# Design review: a minibinder against a Myroides cyclic nucleotide-binding domain-containing protein

The target is a cyclic nucleotide-binding domain-containing protein from Myroides.

Target sequence: MADLIQELQDSLCLSKKDSLLASTYFKRVVYPKGTYLQEIGSPCNKLYFLVQGNIRIFNLVKAKEITQWISIPGYFVTNLSAWLFDYPNTWNLQALNEIVVYEITKTDYASLPQVISNWYQKERFFIGHCFLQMESRINQFLSLNSEERYLAFCKEHLFLFNEVPHQYIASLLGMTSETLSRLRNTRAKQ

Starting binder sequence: GGIEVEFYDYDSDEEDLAAALSEPRILSDKDEDASITLAMKKGESAEQLADRVRAILKEKGWPRAKTKVYVHILLPASAKDQKAAFAPLAKEQ

Structure prediction before any mutation:
Amino acid sequence: MADLIQELQDSLCLSKKDSLLASTYFKRVVYPKGTYLQEIGSPCNKLYFLVQGNIRIFNLVKAKEITQWISIPGYFVTNLSAWLFDYPNTWNLQALNEIVVYEITKTDYASLPQVISNWYQKERFFIGHCFLQMESRINQFLSLNSEERYLAFCKEHLFLFNEVPHQYIASLLGMTSETLSRLRNTRAKQ
Amino acid sequence: GGIEVEFYDYDSDEEDLAAALSEPRILSDKDEDASITLAMKKGESAEQLADRVRAILKEKGWPRAKTKVYVHILLPASAKDQKAAFAPLAKEQ
Repeated sequence: MADLIQELQDSLCLSKKDSLLASTYFKRVVYPKGTYLQEIGSPCNKLYFLVQGNIRIFNLVKAKEITQWISIPGYFVTNLSAWLFDYPNTWNLQALNEIVVYEITKTDYASLPQVISNWYQKERFFIGHCFLQMESRINQFLSLNSEERYLAFCKEHLFLFNEVPHQYIASLLGMTSETLSRLRNTRAKQ
Repeated sequence: GGIEVEFYDYDSDEEDLAAALSEPRILSDKDEDASITLAMKKGESAEQLADRVRAILKEKGWPRAKTKVYVHILLPASAKDQKAAFAPLAKEQ
């Protein structure tokens, strides 16, 4: 719970007291490897804070799995458009290993504006940060080649090679597993 | 199964939140782990608070074989040395 309280302070700029209050609406849950936390076409009724393990966010395009993101400990995750606008889920969220989360229901989340001052303003900043992360990802695909995307990934996320199947990292980077393997071999000599 | 206990030591700035949590916050869903969050009341002993937790567990029929119960206990900083009173909860069925 301490990690959740700290992240609420950091990401939403909540006071320590308000972060403690918000954290009391989250329930700790352990999910086994392979669990689908959310599925395309279903309603989104939970938001997760990841404490341990990894969650893959993906859809299917022409029968091919396309990895949108791989969530790591310390981050919130959900189907954001479904969460905000009541659309059906557009992504599958799947546990890649055994995961530990703190989760909040949509009903309990809807009560936070009534008990935390300026909740919507703070939520707006959090969503803005999520948008800036996606903006950065789009810019990398528009401006970098496969080797440059690999190097940028390794700078901040090298540890994921020890935690998740490399095929999902290749999909995240928009390259084949063969290309990723070649780039890893080339850089392993440096 | 089982029961896991976690503590939060609160300071004077958090006393009104702790007073509100004298009424336990209970979060559960079918076939998932459950959470109980509550604070020590003014004048309450750690053993009296542990008894309130036991009463909730009995009423709910917790813990169950395939799910855990996480008990989050808010203590005033002055009660930090009373945490040992809750060790039996983690050992109880």

All structures and binding outcomes here are computed predictions, and none has been measured in an assay.

## Round 1: Thr37Tyr

With Thr37Tyr applied, binding is predicted to be enhanced, and the variant becomes the incumbent. In the binder's third strand, threonine rests only against target Thr24. Tyrosine keeps that contact, reaches target Met1, and hydrogen bonds to the backbone of target Ser23 and Phe26. A ring with a polar tip apparently suits this spot well enough to outweigh the packing lost by binder Arg25 and His72.

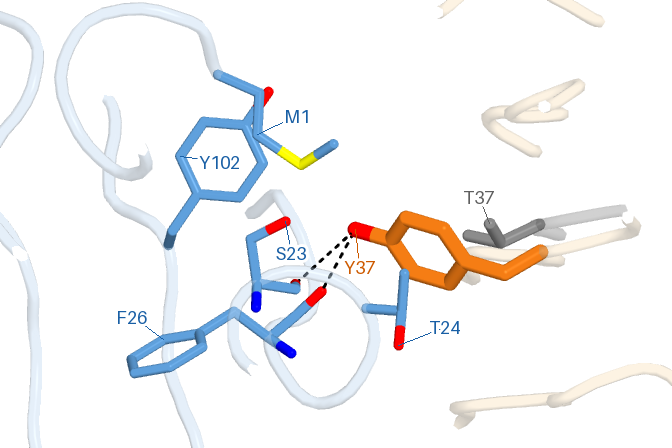
Thr37Tyr, with the old side chain in gray, the new one in orange, and target Met1, Ser23, Thr24 and Phe26 in blue. Throughout, dashed lines are the polar contacts of just the one model drawn; the text counts only contacts that most of the models share.

## Round 2: Asp29Glu

Applied to the incumbent, Asp29Glu is roughly binding-neutral in the prediction, so aspartate stays. This binder loop residue forms salt bridges with target Lys27 and Lys46. Glutamate keeps only the Lys46 bridge and lies near the like charge of target Glu103, so its extra length brings no evident benefit.

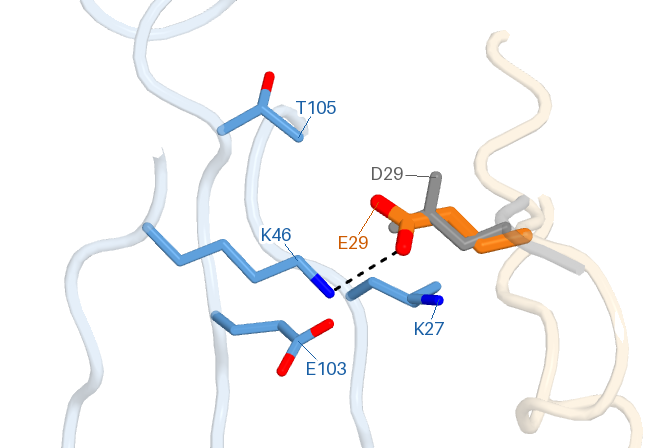
Asp29Glu beside target Lys27, Lys46 and Glu103.

## Round 3: Leu27Trp

Swap in Leu27Trp and the design ends up a far weaker predicted binder. Leucine, in the second strand, nestles against target Tyr25, Phe26 and Lys27. With tryptophan the binder cannot be placed reliably on the target, perhaps because the indole is too bulky for the site.

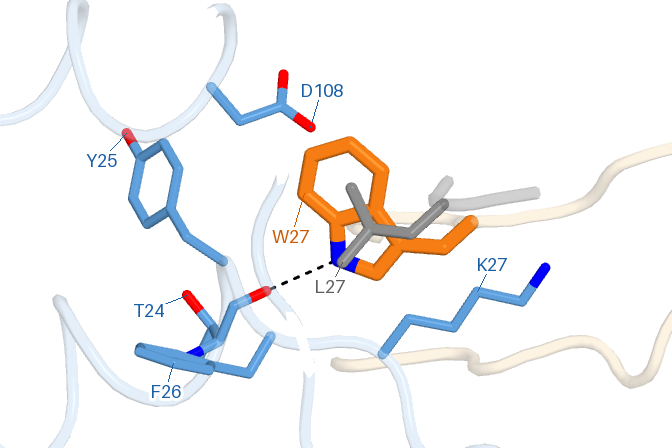
Leu27Trp with target Tyr25, Phe26 and Lys27.

## Round 4: Leu27Tyr

Carrying Leu27Tyr, the binder forms a modelled interaction far weaker than the incumbent's. Tyrosine still meets target Tyr25 and Lys27 and adds a hydrogen bond to the backbone of target Thr24. However, it gives up target Phe26, and binder Ser35 loses its packing against target Lys27. A large ring again seems a poor replacement for branched leucine.

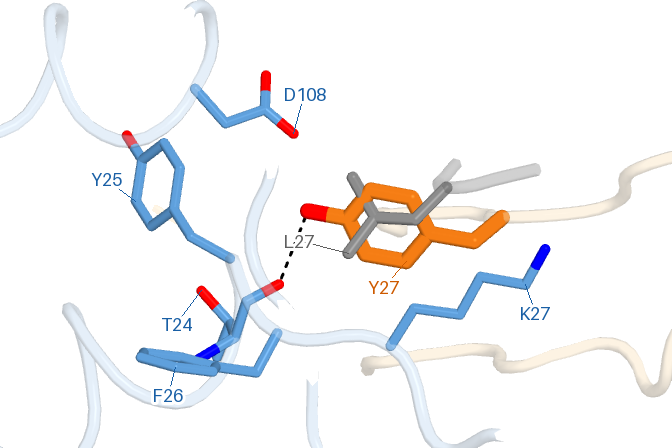
Leu27Tyr alongside target Thr24 through Lys27.

## Round 5: Arg25His

Set against the incumbent, the Arg25His variant shows inferior predicted binding. The second-strand arginine hydrogen bonds to target Thr24 and Tyr25 and lies against the latter. Histidine engages only Thr24, through packing and a bond to its backbone, and is probably too short to span both residues.

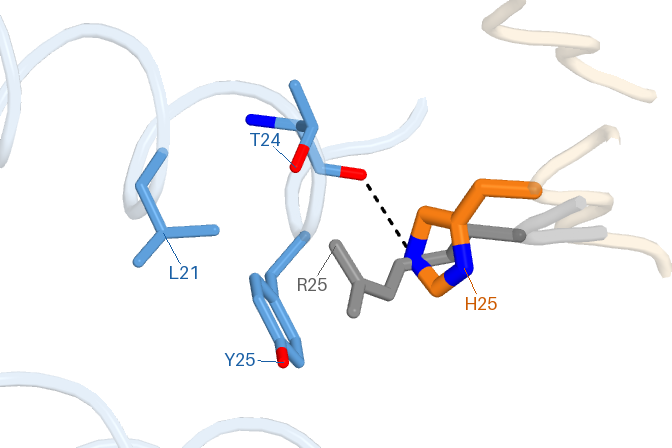
Arg25His near target Leu21, Thr24 and Tyr25.

## Round 6: His72Tyr

With His72Tyr applied, binding is expected to improve, and the substitution joins the incumbent. Histidine, in the fourth strand, only grazes target Met1 and Tyr102. Tyrosine packs against the first and hydrogen bonds to the second, suggesting that its longer reach closes a gap.

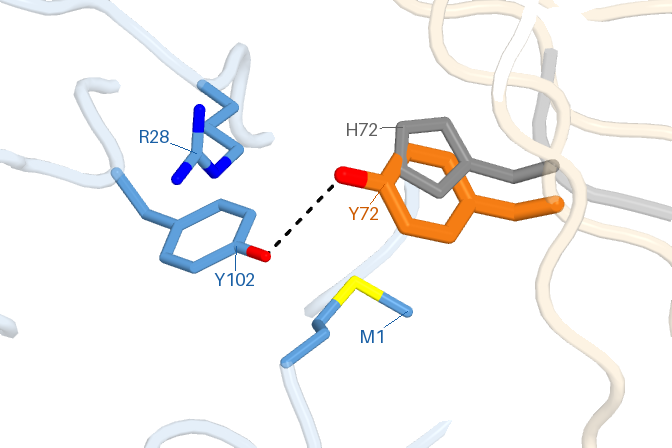
His72Tyr with target Met1, Arg28 and Tyr102.

## Round 7: Leu21Tyr

Applied to the incumbent, Leu21Tyr strongly disfavors predicted binding. Binder Leu21, in the first helix, sits against target Thr24. The variant yields no dependable binding geometry, so crowding by the larger ring is plausible, but there are no contacts to confirm it.

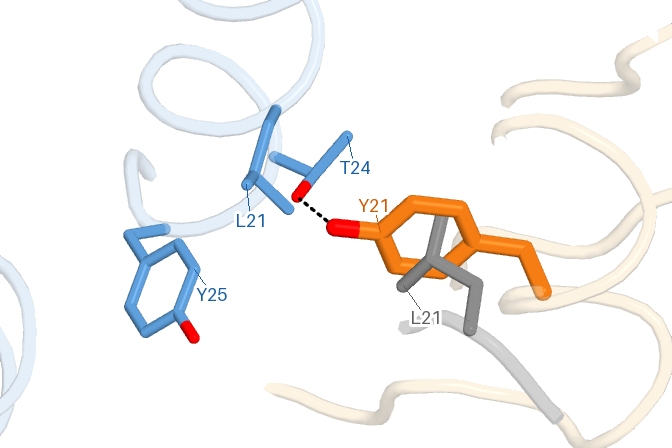
Binder Leu21Tyr beside target Leu21, Thr24 and Tyr25.

## Round 8: Ser28Asp

Swap in Ser28Asp and the computed binding ends up weaker. Either side chain at this loop position merely brushes target Lys27. Elsewhere, binder Glu32 gains a salt bridge to target Lys46, and binder Asp33 a backbone hydrogen bond to target Lys27. These contacts do not explain the decline.

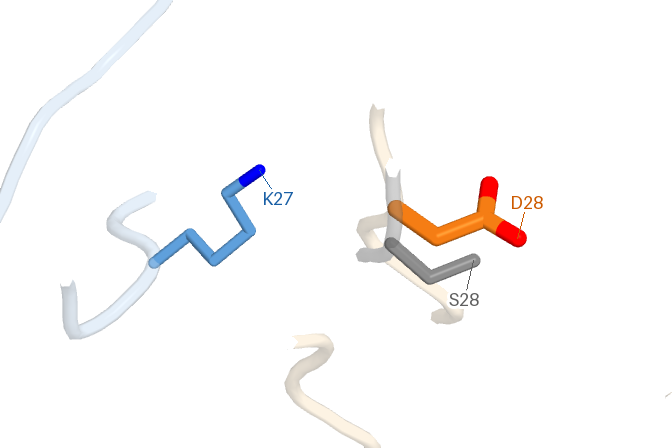
Ser28Asp next to target Lys27.

## Round 9: Leu27Asn

Carrying Leu27Asn, the binder is predicted to interact more weakly than the incumbent does. Asparagine hydrogen bonds to the backbone of target Thr24 and Phe26, but of leucine's packing partners it keeps only target Lys27. Together with the aromatic variants, this suggests a site that needs a nonpolar side chain of moderate size.

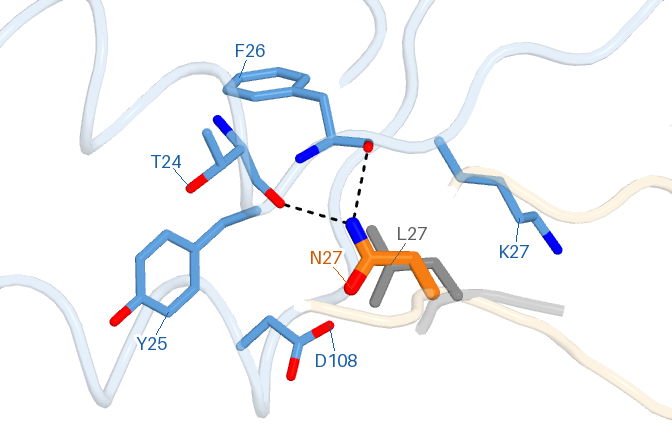
Leu27Asn with target Thr24 through Lys27.

## Round 10: Glu14Gln

Compared with the incumbent, the Glu14Gln variant has inferior modelled binding. In the first helix, both side chains lie against target Lys17. Removing the negative charge probably weakens the attraction to that lysine, and a new salt bridge from binder Glu32 to target Lys46 does not make up the loss.

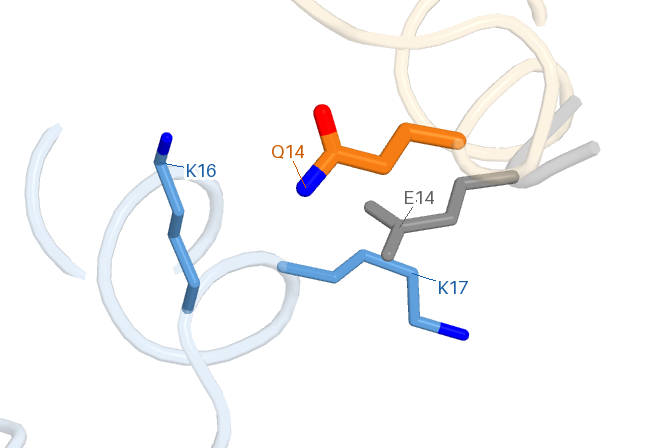
Glu14Gln near target Lys16 and Lys17.

## Round 11: Glu14Leu + Tyr70Phe

With Glu14Leu + Tyr70Phe applied, predicted binding is greatly reduced. Beforehand, binder Glu14 touches target Lys17, while fourth-strand Tyr70 packs against target Arg28 and hydrogen bonds to it. Neither replacement holds a steady contact, and the binder shifts. Its Tyr8 leaves target Met1 and Ile5, and its Asp29 loses the bridge to target Lys27. Round 10 makes the lost charge a suspect, but the two effects cannot be separated.

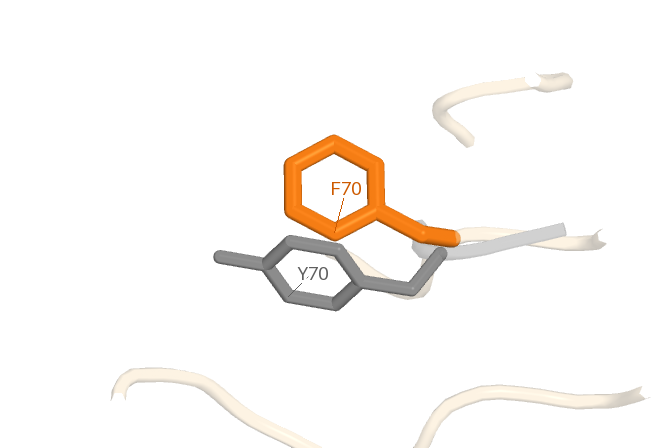
Tyr70Phe, with the old binder overlaid on the new pose and no target residue near enough to draw.

## Round 12: Leu21Tyr + Tyr70Phe

Applied to the incumbent, Leu21Tyr + Tyr70Phe heavily disfavors computed binding. The original residues contact target Thr24 and Arg28, respectively, whereas the variant has no trustworthy placement. Leu21Tyr does the same alone, so this round says little about Tyr70Phe.

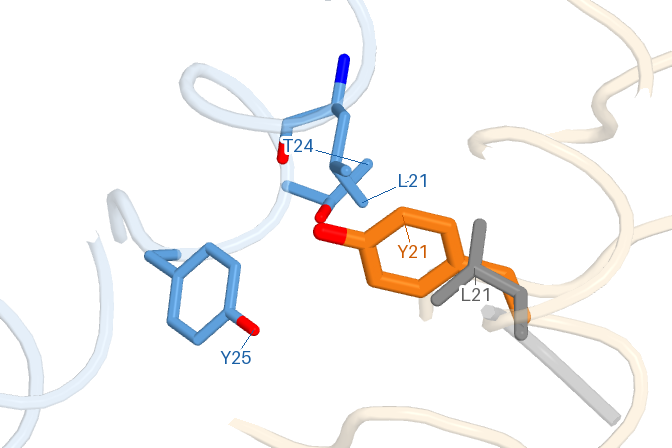
Binder Leu21Tyr, overlaid on the earlier design's pose, with target Leu21, Thr24 and Tyr25.

## Round 13: Glu6Met

Swap in Glu6Met and the result is a weaker predicted binder. The first-strand glutamate skims target Met1 and Tyr102, and methionine only skims target Arg28. Binder Glu32 and Asp33 gain polar contacts, while binder Tyr8 loses target Met1 and binder Asp29 loses its bridge to target Lys27. These mixed changes offer no clear cause.

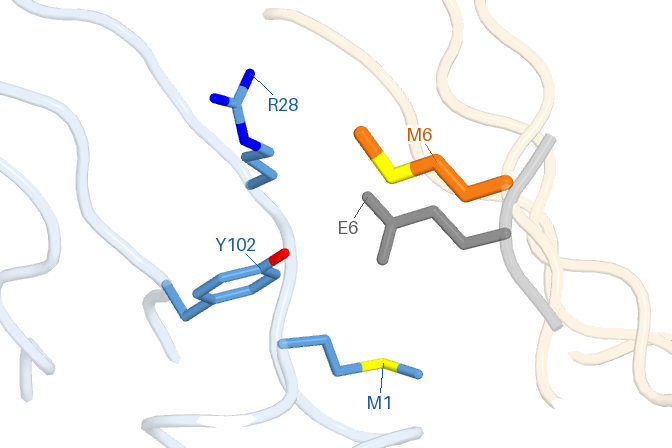
Glu6Met with target Met1, Arg28 and Tyr102.

## Round 14: Leu17Lys

Carrying Leu17Lys, the binder forms a much weaker predicted interaction than the incumbent. Its first-helix leucine covers target Leu20 and Leu21, and with lysine no credible complex emerges. Placing a charge against this hydrophobic patch, near the target's own Lys17, is likely costly.

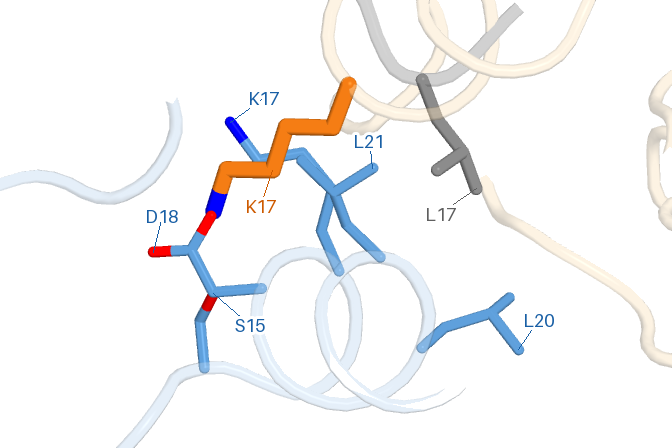
Binder Leu17Lys, overlaid on the earlier design's pose, with target Lys17, Leu20 and Leu21.

## Round 15: Asp33Asn + Tyr70Phe

Set against the incumbent, the Asp33Asn + Tyr70Phe variant shows superior predicted binding, and both substitutions are carried forward. In the third strand, aspartate hardly reaches target Lys27 and Arg28, whereas asparagine packs against target Val29 and hydrogen bonds to the backbone of target Val30. Binder Phe70 gives up the tyrosine's hydrogen bond to target Arg28 but keeps that packing and adds target Met1 and Tyr102.

Binder Glu4 also gains a salt bridge to target Arg28, and binder Lys68 meets target Val30. The binder's Tyr8, Glu32 and Tyr72 lose their links to target Met1, Lys27 and Tyr102, respectively. A closer fit along the strands may explain the gain, but neither substitution can take sole credit.

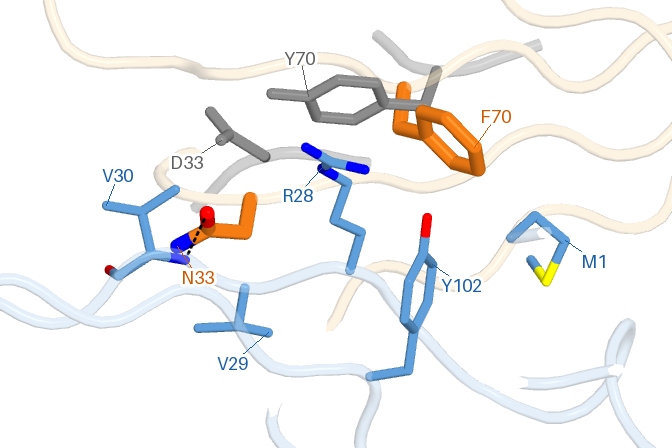
Asp33Asn + Tyr70Phe with target Met1, Arg28, Val29, Val30 and Tyr102.

## Round 16: Tyr37Phe

With Tyr37Phe applied, modelled binding falls sharply. The ring still packs against target Met1 and Thr24, but the hydrogen bond to the backbone of target Phe26 disappears. So do binder Glu4's bridge to target Arg28 and the links from binder Asn33 and Lys68 to target Val30, although packing increases elsewhere. Since only a hydroxyl is removed, its bond probably helps hold the strands in position.

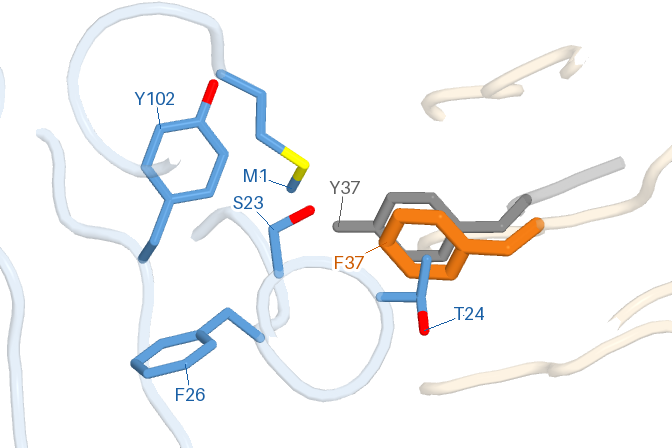
Tyr37Phe beside target Met1, Thr24 and Phe26.

## Round 17: Ser28Asp + Tyr72Ile

Applied to the incumbent, Ser28Asp + Tyr72Ile is predicted to disfavor binding. Aspartate loses serine's faint contact with target Lys27. Isoleucine meets target Met1 as tyrosine does, but binder Phe70 loses that methionine and binder Lys68 loses target Val30. Ser28Asp is already unfavorable alone, so the effect of Tyr72Ile remains uncertain.

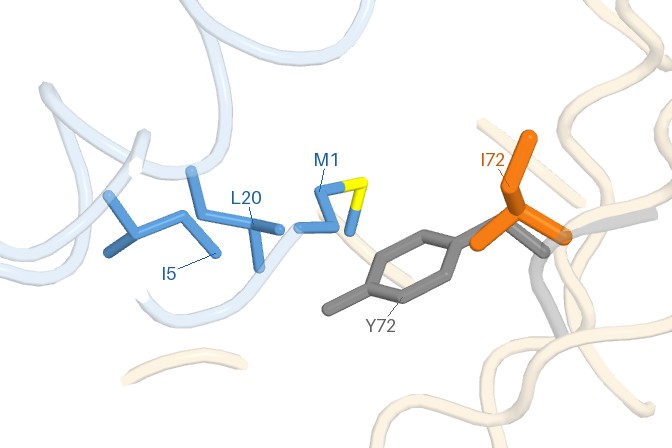
Tyr72Ile near target Met1, Ile5 and Leu20.

## Round 18: Asp29Glu + Phe70Tyr

Swap in Asp29Glu + Phe70Tyr and the binder is expected to bind more weakly. Glutamate keeps aspartate's bridges to target Lys27 and Lys46. Tyrosine retains target Arg28 but loses target Met1 and Tyr102, while binder Asn33 and Lys68 lose their hold on the target's Val29 and Val30 segment. Asp29Glu is about neutral in round 2, which points to the restored hydroxyl, though that comparison uses an earlier incumbent.

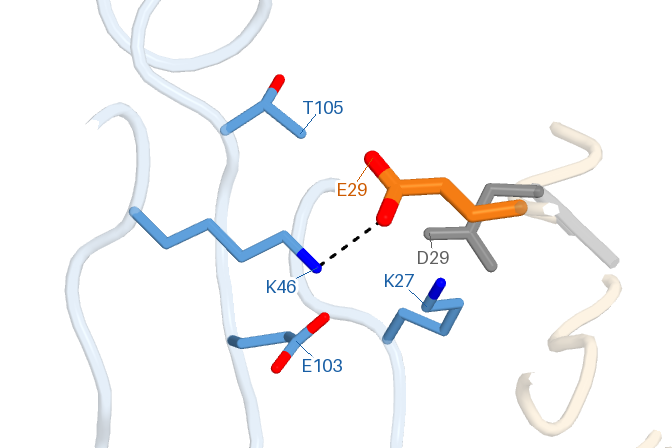
Asp29Glu with target Lys27, Lys46 and Glu103.

## The best design and what the target wants

The best design is the round 15 incumbent, carrying Asp33Asn + Thr37Tyr + Tyr70Phe + His72Tyr. Its predicted binding is far better than the starting design's, and its interface is modelled with confidence.

Final binder sequence: GGIEVEFYDYDSDEEDLAAALSEPRILSDKDENASIYLAMKKGESAEQLADRVRAILKEKGWPRAKTKVFVYILLPASAKDQKAAFAPLAKEQ

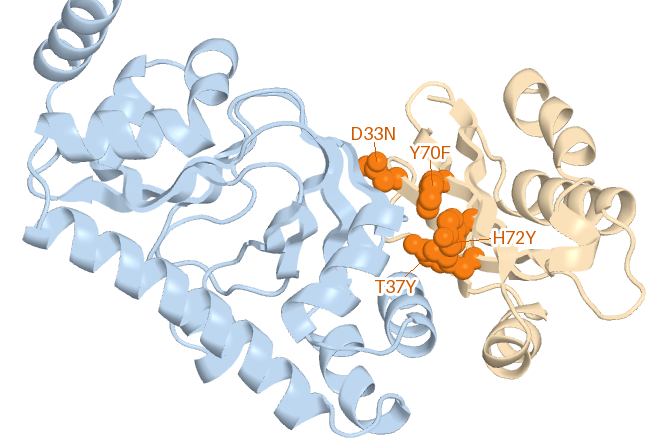
The whole final complex, with the target in pale blue, the binder in pale orange, and side chains that differ from the start as orange spheres.

The predictions favor a binder anchored by leucine at position 17, on target Leu20 and Leu21, and leucine at 27, on target Tyr25 through Lys27. Position 37 needs tyrosine, whose hydroxyl reaches the backbone of target Phe26. Tyrosine at 72 covers target Met1, and the binder's Asn33 and Phe70, favored as a pair, extend the interface across target Arg28 through Val30 and Tyr102.

Around this core, the predictions favor keeping binder Arg25 against target Thr24 and Tyr25, binder Glu14 near target Lys17, and an acidic residue at 29 facing target Lys27 and Lys46. On the binder, they argue against large rings or asparagine at 27, tyrosine at 21, lysine at 17, aspartate at 28, methionine at 6, and removal of the hydroxyl at 37. Extra hydrogen bonds are a poor trade where, as at position 27, they come at the expense of well-fitted nonpolar packing.